Side-chain requirements of a nanobody against a bacterial DUF2241 protein

A protein surface built largely from small and aliphatic side chains poses a difficult chemical problem, since it offers few polar groups to fix a partner's orientation. The site considered here, on a bacterial DUF2241 domain-containing protein, was of this kind: helices rich in alanine, leucine and valine, with adjoining loops and a few acidic residues. The binder was a nanobody of 112 residues. All structures and changes in binding described here were computed, and none was measured.

Target sequence: MPGETDLARMLATLDVVQRPGRFAFVTGEWPTLAADAAATIHEDEGPTYVVTTEQADAAGAPVDFEAAWLTLTVHSALEAVGLTAAFSAVLGEAGIPCNVLAGYHHDHLLVPADRADEAVSVLRSLAG

Starting nanobody: EVQLVESGGGLVQAGGSLRLSCVASGITRLSPIMAWYRQPPGNERDWVATIITTETFYADSVKGRFTVSRDNAKNTLYLQMNSLEPEDTATYYCWDQVRKIWGQGTLVTVSS

Predicted starting complex, target first:
């Protein structure tokens, strides 16, 4: 199986790494962002791009929310149950907003940049 | 000091029911992620059930027979065990996933 589906095992092996830089969610027609965005979601209202704050600034896109990009190192299957509930619960308990991007191989979490160290500590508390 | 204390174990005949309790002391509230594990005699500790806030997750061997629940006002985690089978004989442990604390365990023996 390409991903792990056992909640207890995923929690026991959970770790997190932080991608360098700060990130932003932007929407609208930003031709210079489409090619290099770290993530893109096509919505009825238009595209959402997840880009670095530097990319957003260079394009003139407004940045309302500066995020740190955290990646959970466990390889989770897309049909796995409970992992998102687990990290959402502990981040919510700590009062840390969490924006989840489900990748093919890993879950990614965008949290406020100024709460990144706390979020990492909270997430690592789940391992074991 | 935070402690988890299980109770409610005992001897029960197959087909019977038991309700286990796990009381947390030294804290103001239960962690959002609590679990039950069991260790059959001479075997490894096996996952039984997890509760994440109000969502519940179960091992296949206990689905439909066991129910995990919590009472945050009493800092207590419960495991309702119905339709017990001899294979359910084990020491049952409460686990706080966030604080990494095990309870002392409570023995459940299911006789035929």
């Amino acid at each position: 199986m390409p991903g792990e589906t056992d909640l207890a095992r995923m929690l026991a092996t959970l770790d997190v790494v932080q991608r360098p830089g700060r990130f932003a969610f932007v929407t609208g027609e930003w031709p210079t962002l489409a090619a290099d965005a770290a993530a893109t979601i096509h919505e009825d209202e238009g595209p959402t791009y997840v880009v670095t704050t530097e990319q957003a600034d260079a394009a003139g896109a407004p940045v309302d929310f500066e995020a740190a990009w955290l990646t959970l190192t466990v390889h989770s299957a897309l049909e796995a149950v409970g992992l998102t509930a687990a990290f959402s619960a502990v981040l919510g308990e700590a009062g840390i907003p969490c924006n989840v991007l489900a990748g093919y191989h890993h879950d990614h979490l965008l949290v406020p940049a100024d709460r990144a160290d706390e979020a990492v500590s909270v997430l690592r508390s789940l391992a074991g | 000091e935070v402690q988890l204390v299980e109770s409610g174990g005992g001897l029960v005949q197959a087909g019977g029911s038991l309700r286990l309790s796990c009381v947390a002391s030294g804290i103001t509230r239960l962690s959002p992620i609590m679990a039950w594990y069991r260790q059959p005699p001479g075997n490894e500790r096996d996952w039984v059930a997890t509760i994440i806030t109000t969502e519940t997750f179960y091992a296949d061997s206990v689905k439909g027979r066991f129910t995990v629940s919590r009472d945050n006002a009493k800092n207590t985690l419960y495991l309702q065990m119905n339709s017990l089978e001899p294979e359910d004989t084990a020491t049952y442990y409460c686990w706080d996933q966030v604080r990494k604390i095990w309870g002392q365990g409570t023995l459940v023996t299911v006789s035929s």

Residues were numbered sequentially along each chain, without an antibody numbering scheme. Each variant was made from, and compared with, the best design up to that point, termed the parent sequence. All substitutions were in the binder.

(1) The first variant was P32D/K100L. In CDR1, P32 had rested against target E93, while K100 in CDR3 had hydrogen-bonded to the backbone of target S125 and A127 and lain against G128. The variant came out far behind in the prediction, with no reliable placement on the target. Aspartate may have been repelled by E93, and a leucine side chain cannot donate hydrogen bonds, but the two effects could not be separated.

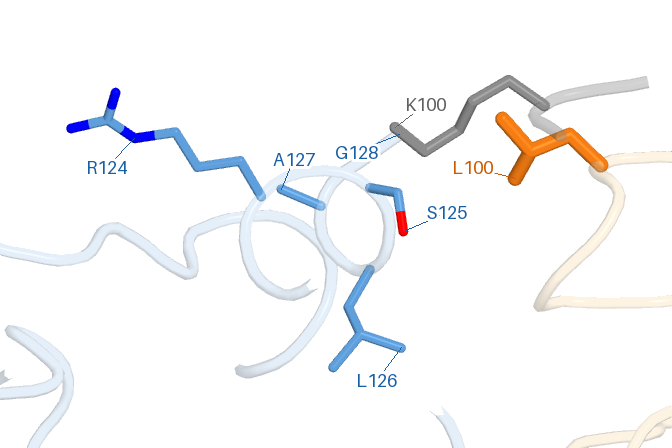
K100L beside target S125, A127 and G128, with the old side chain in gray, the new one in orange and target residues in blue. Throughout, dashed lines are the polar contacts of just the one model drawn; a bond that most other predictions lack is treated as absent in the text.

(2) P32R/K100Y replaced the same proline at target E93 and the same lysine at the target's C-terminus. It ranked far worse and gave no dependable model of the complex. A charge complementary to E93 was thus insufficient in this pairing, perhaps because the proline's rigidity or the lysine's hydrogen bonds mattered more.

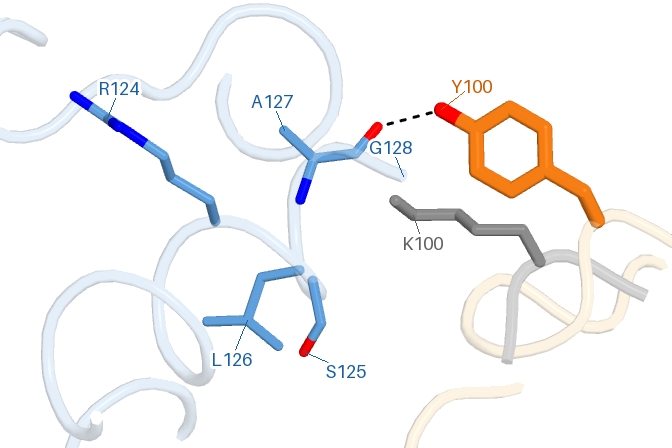
K100Y with target residues R124 to G128.

(3) R29G/V98D altered CDR1 R29, which had formed a salt bridge with target E93, and CDR3 V98, which had only grazed target V90, S125 and L126. The prediction put it far behind, and its position on the target was uncertain. Losing the ion pair and bringing a carboxylate toward nonpolar side chains were both plausible costs.

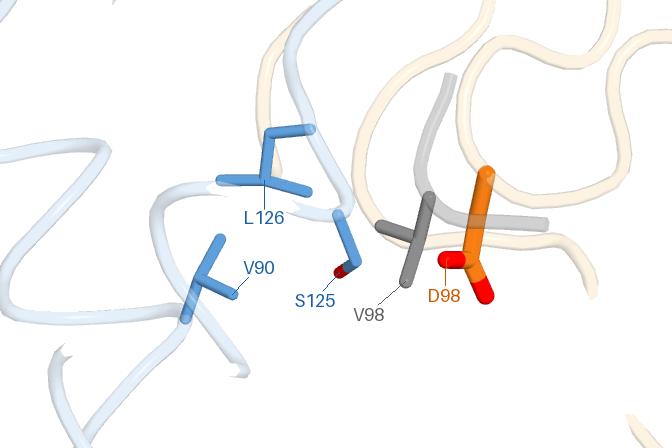
V98D near target V90, S125 and L126.

(4) W95T/Q97K changed two CDR3 residues. W95 had made marginal contact with target G128, whereas Q97 had packed against target L11 and hydrogen-bonded to the backbone of L126 and G128. This variant ranked far worse, and no convincing complex emerged. Lysine may have been a poor neighbour for L11, or removing the large indole may have unsettled the loop.

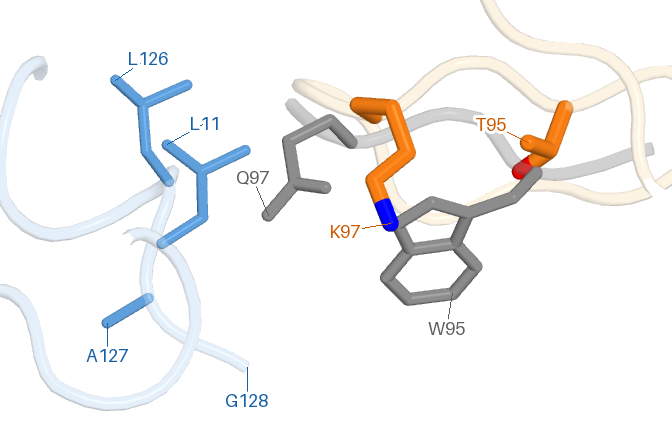
Q97K and W95T with target L11 and L126 to G128.

(5) V98L lengthened the side chain that had sat at the edge of contact with target V90, S125 and L126. It came out ahead in the prediction. L98 now packed against V90, suggesting that one extra carbon had closed a gap between nonpolar surfaces. V98L entered the parent sequence.

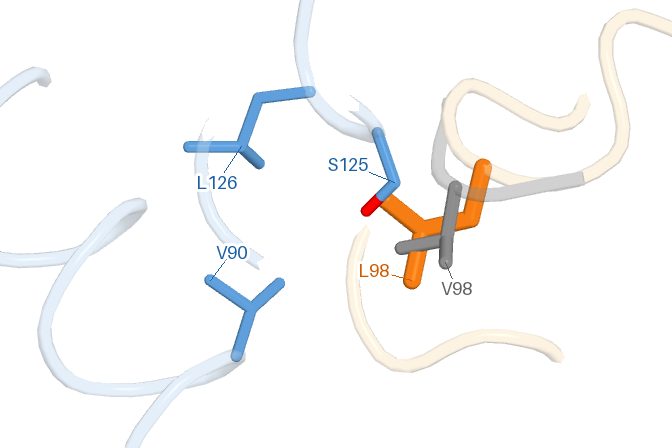
V98L near target V90, S125 and L126.

(6) In F57L/Q97Y, the residues replaced were CDR2 F57, which had covered target L7, V81 and G82, and Q97, with its hydrogen bonds to the backbone of target L126 and G128. The pair ranked far worse and could not be positioned with confidence. Either the smaller side chain at 57 or the larger one at 97 might have been responsible.

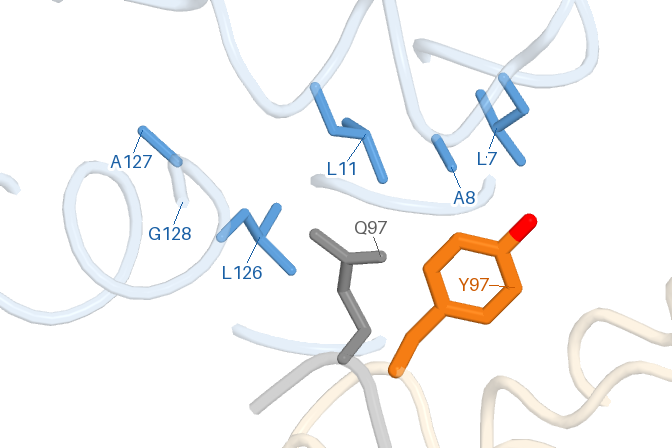
Q97Y among target L7, A8, L11 and L126 to G128.

(7) Q97Y was then made alone, exchanging the amide that had bonded to target L126 and G128 for a phenol. It fell far behind in the prediction, again without a trustworthy binding mode. This substitution was therefore enough to account for the preceding result. In this parent sequence, the ring apparently could not make up for the glutamine's interactions.

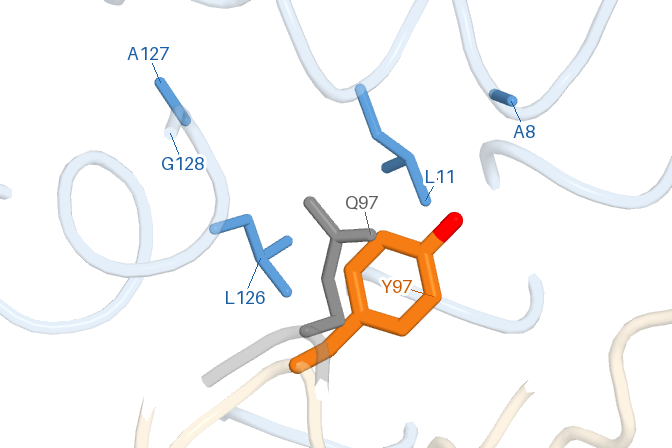
Q97Y with target A8, L11 and L126 to G128.

(8) T28S/Q97Y combined the same replacement of Q97 with a change at CDR1 T28, which had no consistent contact with the target. The variant ranked worse. Y97 lay against target L11 without the glutamine's backbone hydrogen bonds, and binder T50 lost its contact with target L7, suggesting a less complete fit. S28 also stayed clear of the target, so the contacts did not explain why the setback was milder than with Q97Y alone.

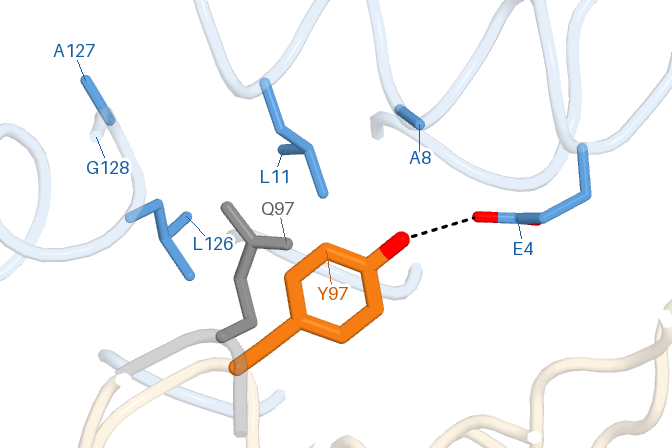
Q97Y with target E4, A8, L11 and L126 to G128.

(9) R29L/Q97T replaced both the arginine paired with target E93 and the glutamine bonded to target L126 and G128. The result ranked far worse, and its docking was unresolved. Leucine cannot form a salt bridge and threonine may have been too short to reach the backbone, though neither substitution was tested alone.

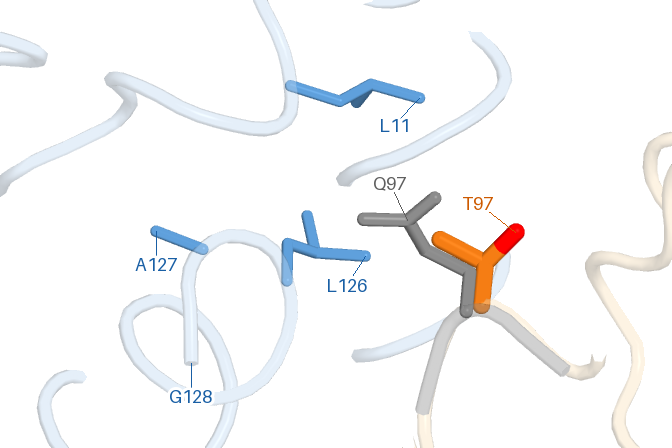
Q97T near target L11 and L126 to G128.

(10) T50Y/Q97Y placed tyrosines at CDR2 T50, which had touched target L7, and at Q97, the partner of the target's C-terminal backbone. The prediction placed this variant ahead. Y50 kept the L7 contact and hydrogen-bonded to target D6 and the backbone of A8, while Y97 packed against target A8, L11 and L126 and bonded to the L126 backbone.

The surrounding interface also shifted. Framework Y37 gained a hydrogen bond to target D6, and framework W47 moved from target A8 to D6, although binder D46 now lay close to that like charge. Binder F57 lost target L7, and K100 lost its bond to target S125. Since Q97Y alone had been unfavourable, Y50 probably anchored an arrangement in which Y97 could fit. Both substitutions were carried forward.

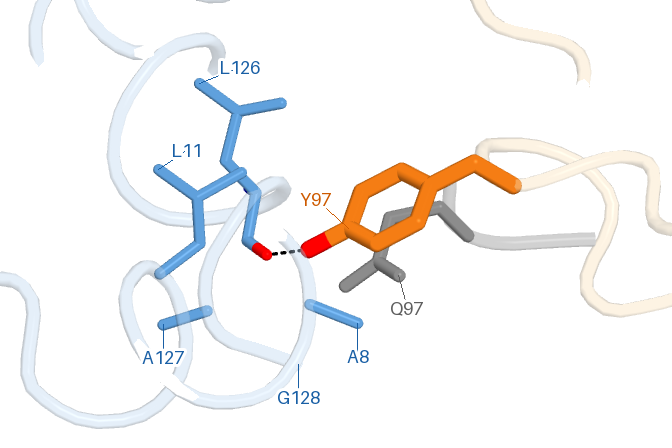
Q97Y against target A8, L11 and L126 to G128.

(11) Y97V/K100Y changed the tyrosine lying across target A8, L11 and L126, together with K100, which by then only brushed target G128. It ranked far worse and yielded no credible complex. Valine probably could not span the same surface and had no side-chain group for hydrogen bonding, although Y100 may also have contributed.

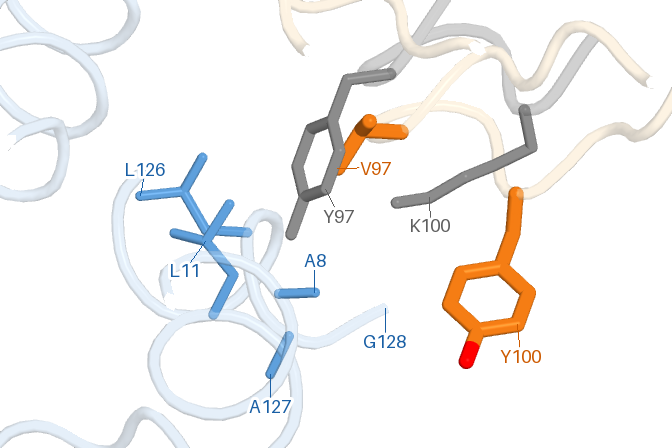
Y97V and K100Y with target A8, L11 and L126 to G128.

(12) T54D/F57L lay wholly in CDR2, where T54 had made no lasting target contact and F57 now rested on target V81, G82 and A85. This variant ranked better. L57 packed against target L7, V81 and G82, whereas D54 remained out of steady contact. Binder W47 gained target E4 and binder E55 gained A85, while binder I52 lost A86. Leucine may have fitted the shifted interface more closely than a flat ring, but an indirect effect of D54 could not be excluded. Both joined the parent sequence.

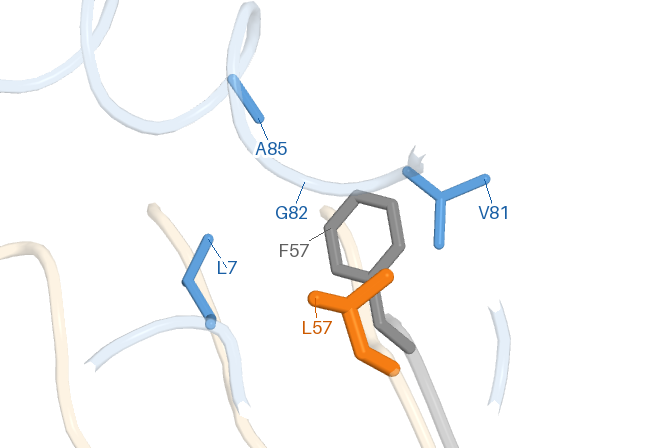
F57L with target L7, V81, G82 and A85.

(13) P32T/Y50R replaced the proline lying against target A89 and E93 and the tyrosine engaging target D6, L7 and A8. It came out far behind in the prediction, lacking a well-defined orientation. Arginine could in principle pair with D6 but may not have reproduced the ring's packing, and threonine may have loosened CDR1.

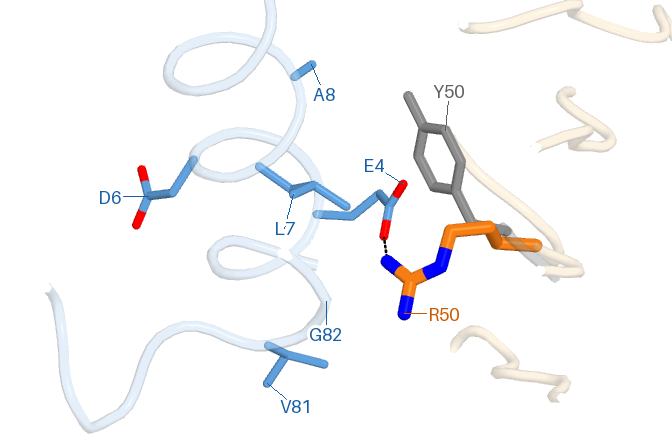
Y50R near target E4, D6, L7 and A8.

(14) Y97W enlarged the ring that had packed against target A8, L11 and L126 and bonded to the L126 backbone. The variant ranked far worse. W97 retained that bond and the A8 and L11 contacts, but packed against target L7 in place of L126. Elsewhere, binder Y37 lost its bond to target D6, W47 lost E4 and L57 lost L7. The bulkier indole appeared to have displaced its neighbours from the target's N-terminal region.

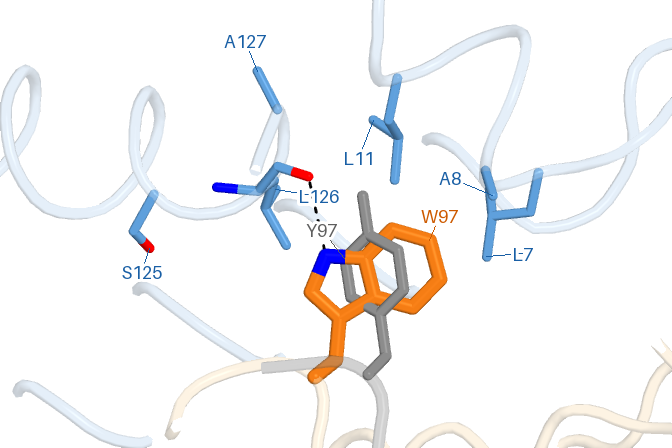
Y97W among target L7, A8, L11 and L126.

(15) Y50F/K100A removed the hydroxyl from the tyrosine bonded to target D6 and A8, and shortened the lysine that had been skimming target G128. The prediction ranked it far worse and settled on no secure placement. Because K100 had contributed little contact, the missing hydroxyl was the likelier cause, although it was not isolated.

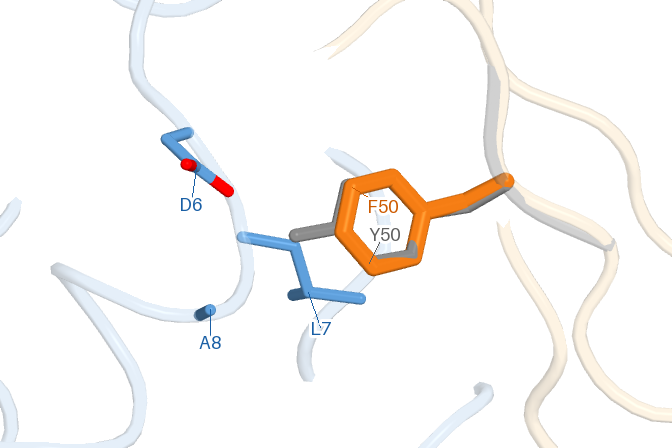
Y50F near target D6, L7 and A8, with the variant laid onto the earlier design's pose.

(16) Y50R/W95Y exchanged the tyrosine at target D6, L7 and A8 and the tryptophan that now packed against target A8. It came out far behind in the prediction, with its binding geometry undetermined. The outcome was consistent with a need for both ring and hydroxyl at position 50, though the smaller ring at 95 could have shared the blame.

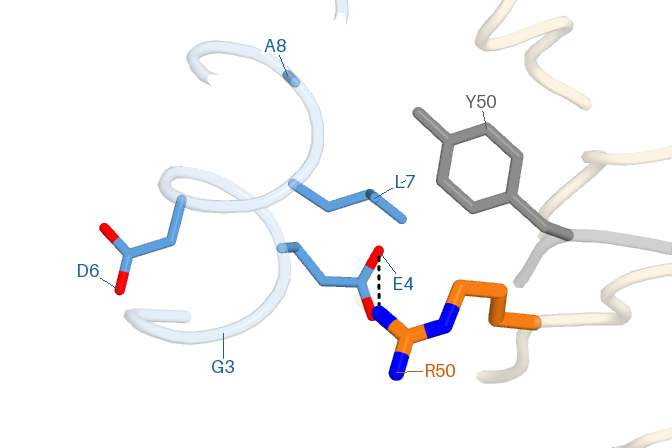
Y50R with target G3, E4, D6, L7 and A8.

The best design overall was variant 12, carrying T50Y/T54D/F57L/Q97Y/V98L. It ranked far better than the starting nanobody in predicted binding, and its interface was modelled with moderate confidence.

Final nanobody: EVQLVESGGGLVQAGGSLRLSCVASGITRLSPIMAWYRQPPGNERDWVAYIITDETLYADSVKGRFTVSRDNAKNTLYLQMNSLEPEDTATYYCWDYLRKIWGQGTLVTVSS

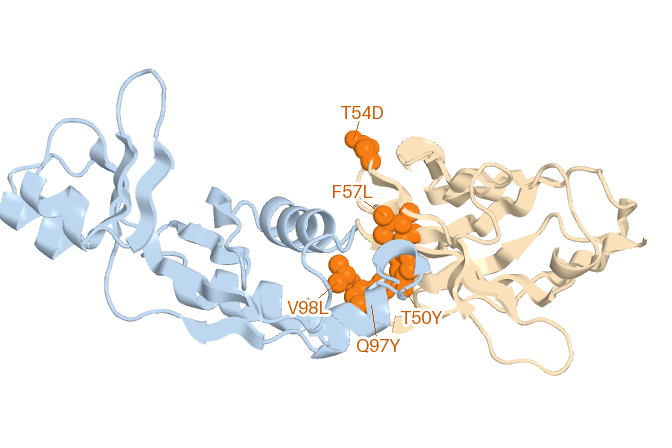
The final complex, with the target in pale blue, the binder in pale orange and side chains that differ from the start as orange spheres.

The predictions favoured a binder that combined closely fitted nonpolar packing with well-placed hydrogen bonds. Central to this were tyrosines at binder positions 50 and 97, the first engaging target D6, L7 and A8 and the second covering A8, L11 and L126. Framework Y37 and W47 supported them around target E4 to D6, as did W95 at A8. Leucine was preferred to valine at 98, against target V90. Leucine at 57, introduced together with D54, shared target L7, V81, G82 and A85 with I52. At the CDR1 edge, the favoured designs all kept R29 paired with target E93, P32 beside it and I33 against A86.

The predictions argued against tryptophan at 97, and against tyrosine there without its partner at 50. Variants that put a small side chain at 97, placed a charge at 97 or 98, or replaced R29, P32, Y50, W95 or K100 also ranked far worse, but each carried a second substitution, so these cautions were less certain. Binder D46 and D60 remained close to the like charges of target D6 and E4, and whether relieving this would improve predicted binding was not tested.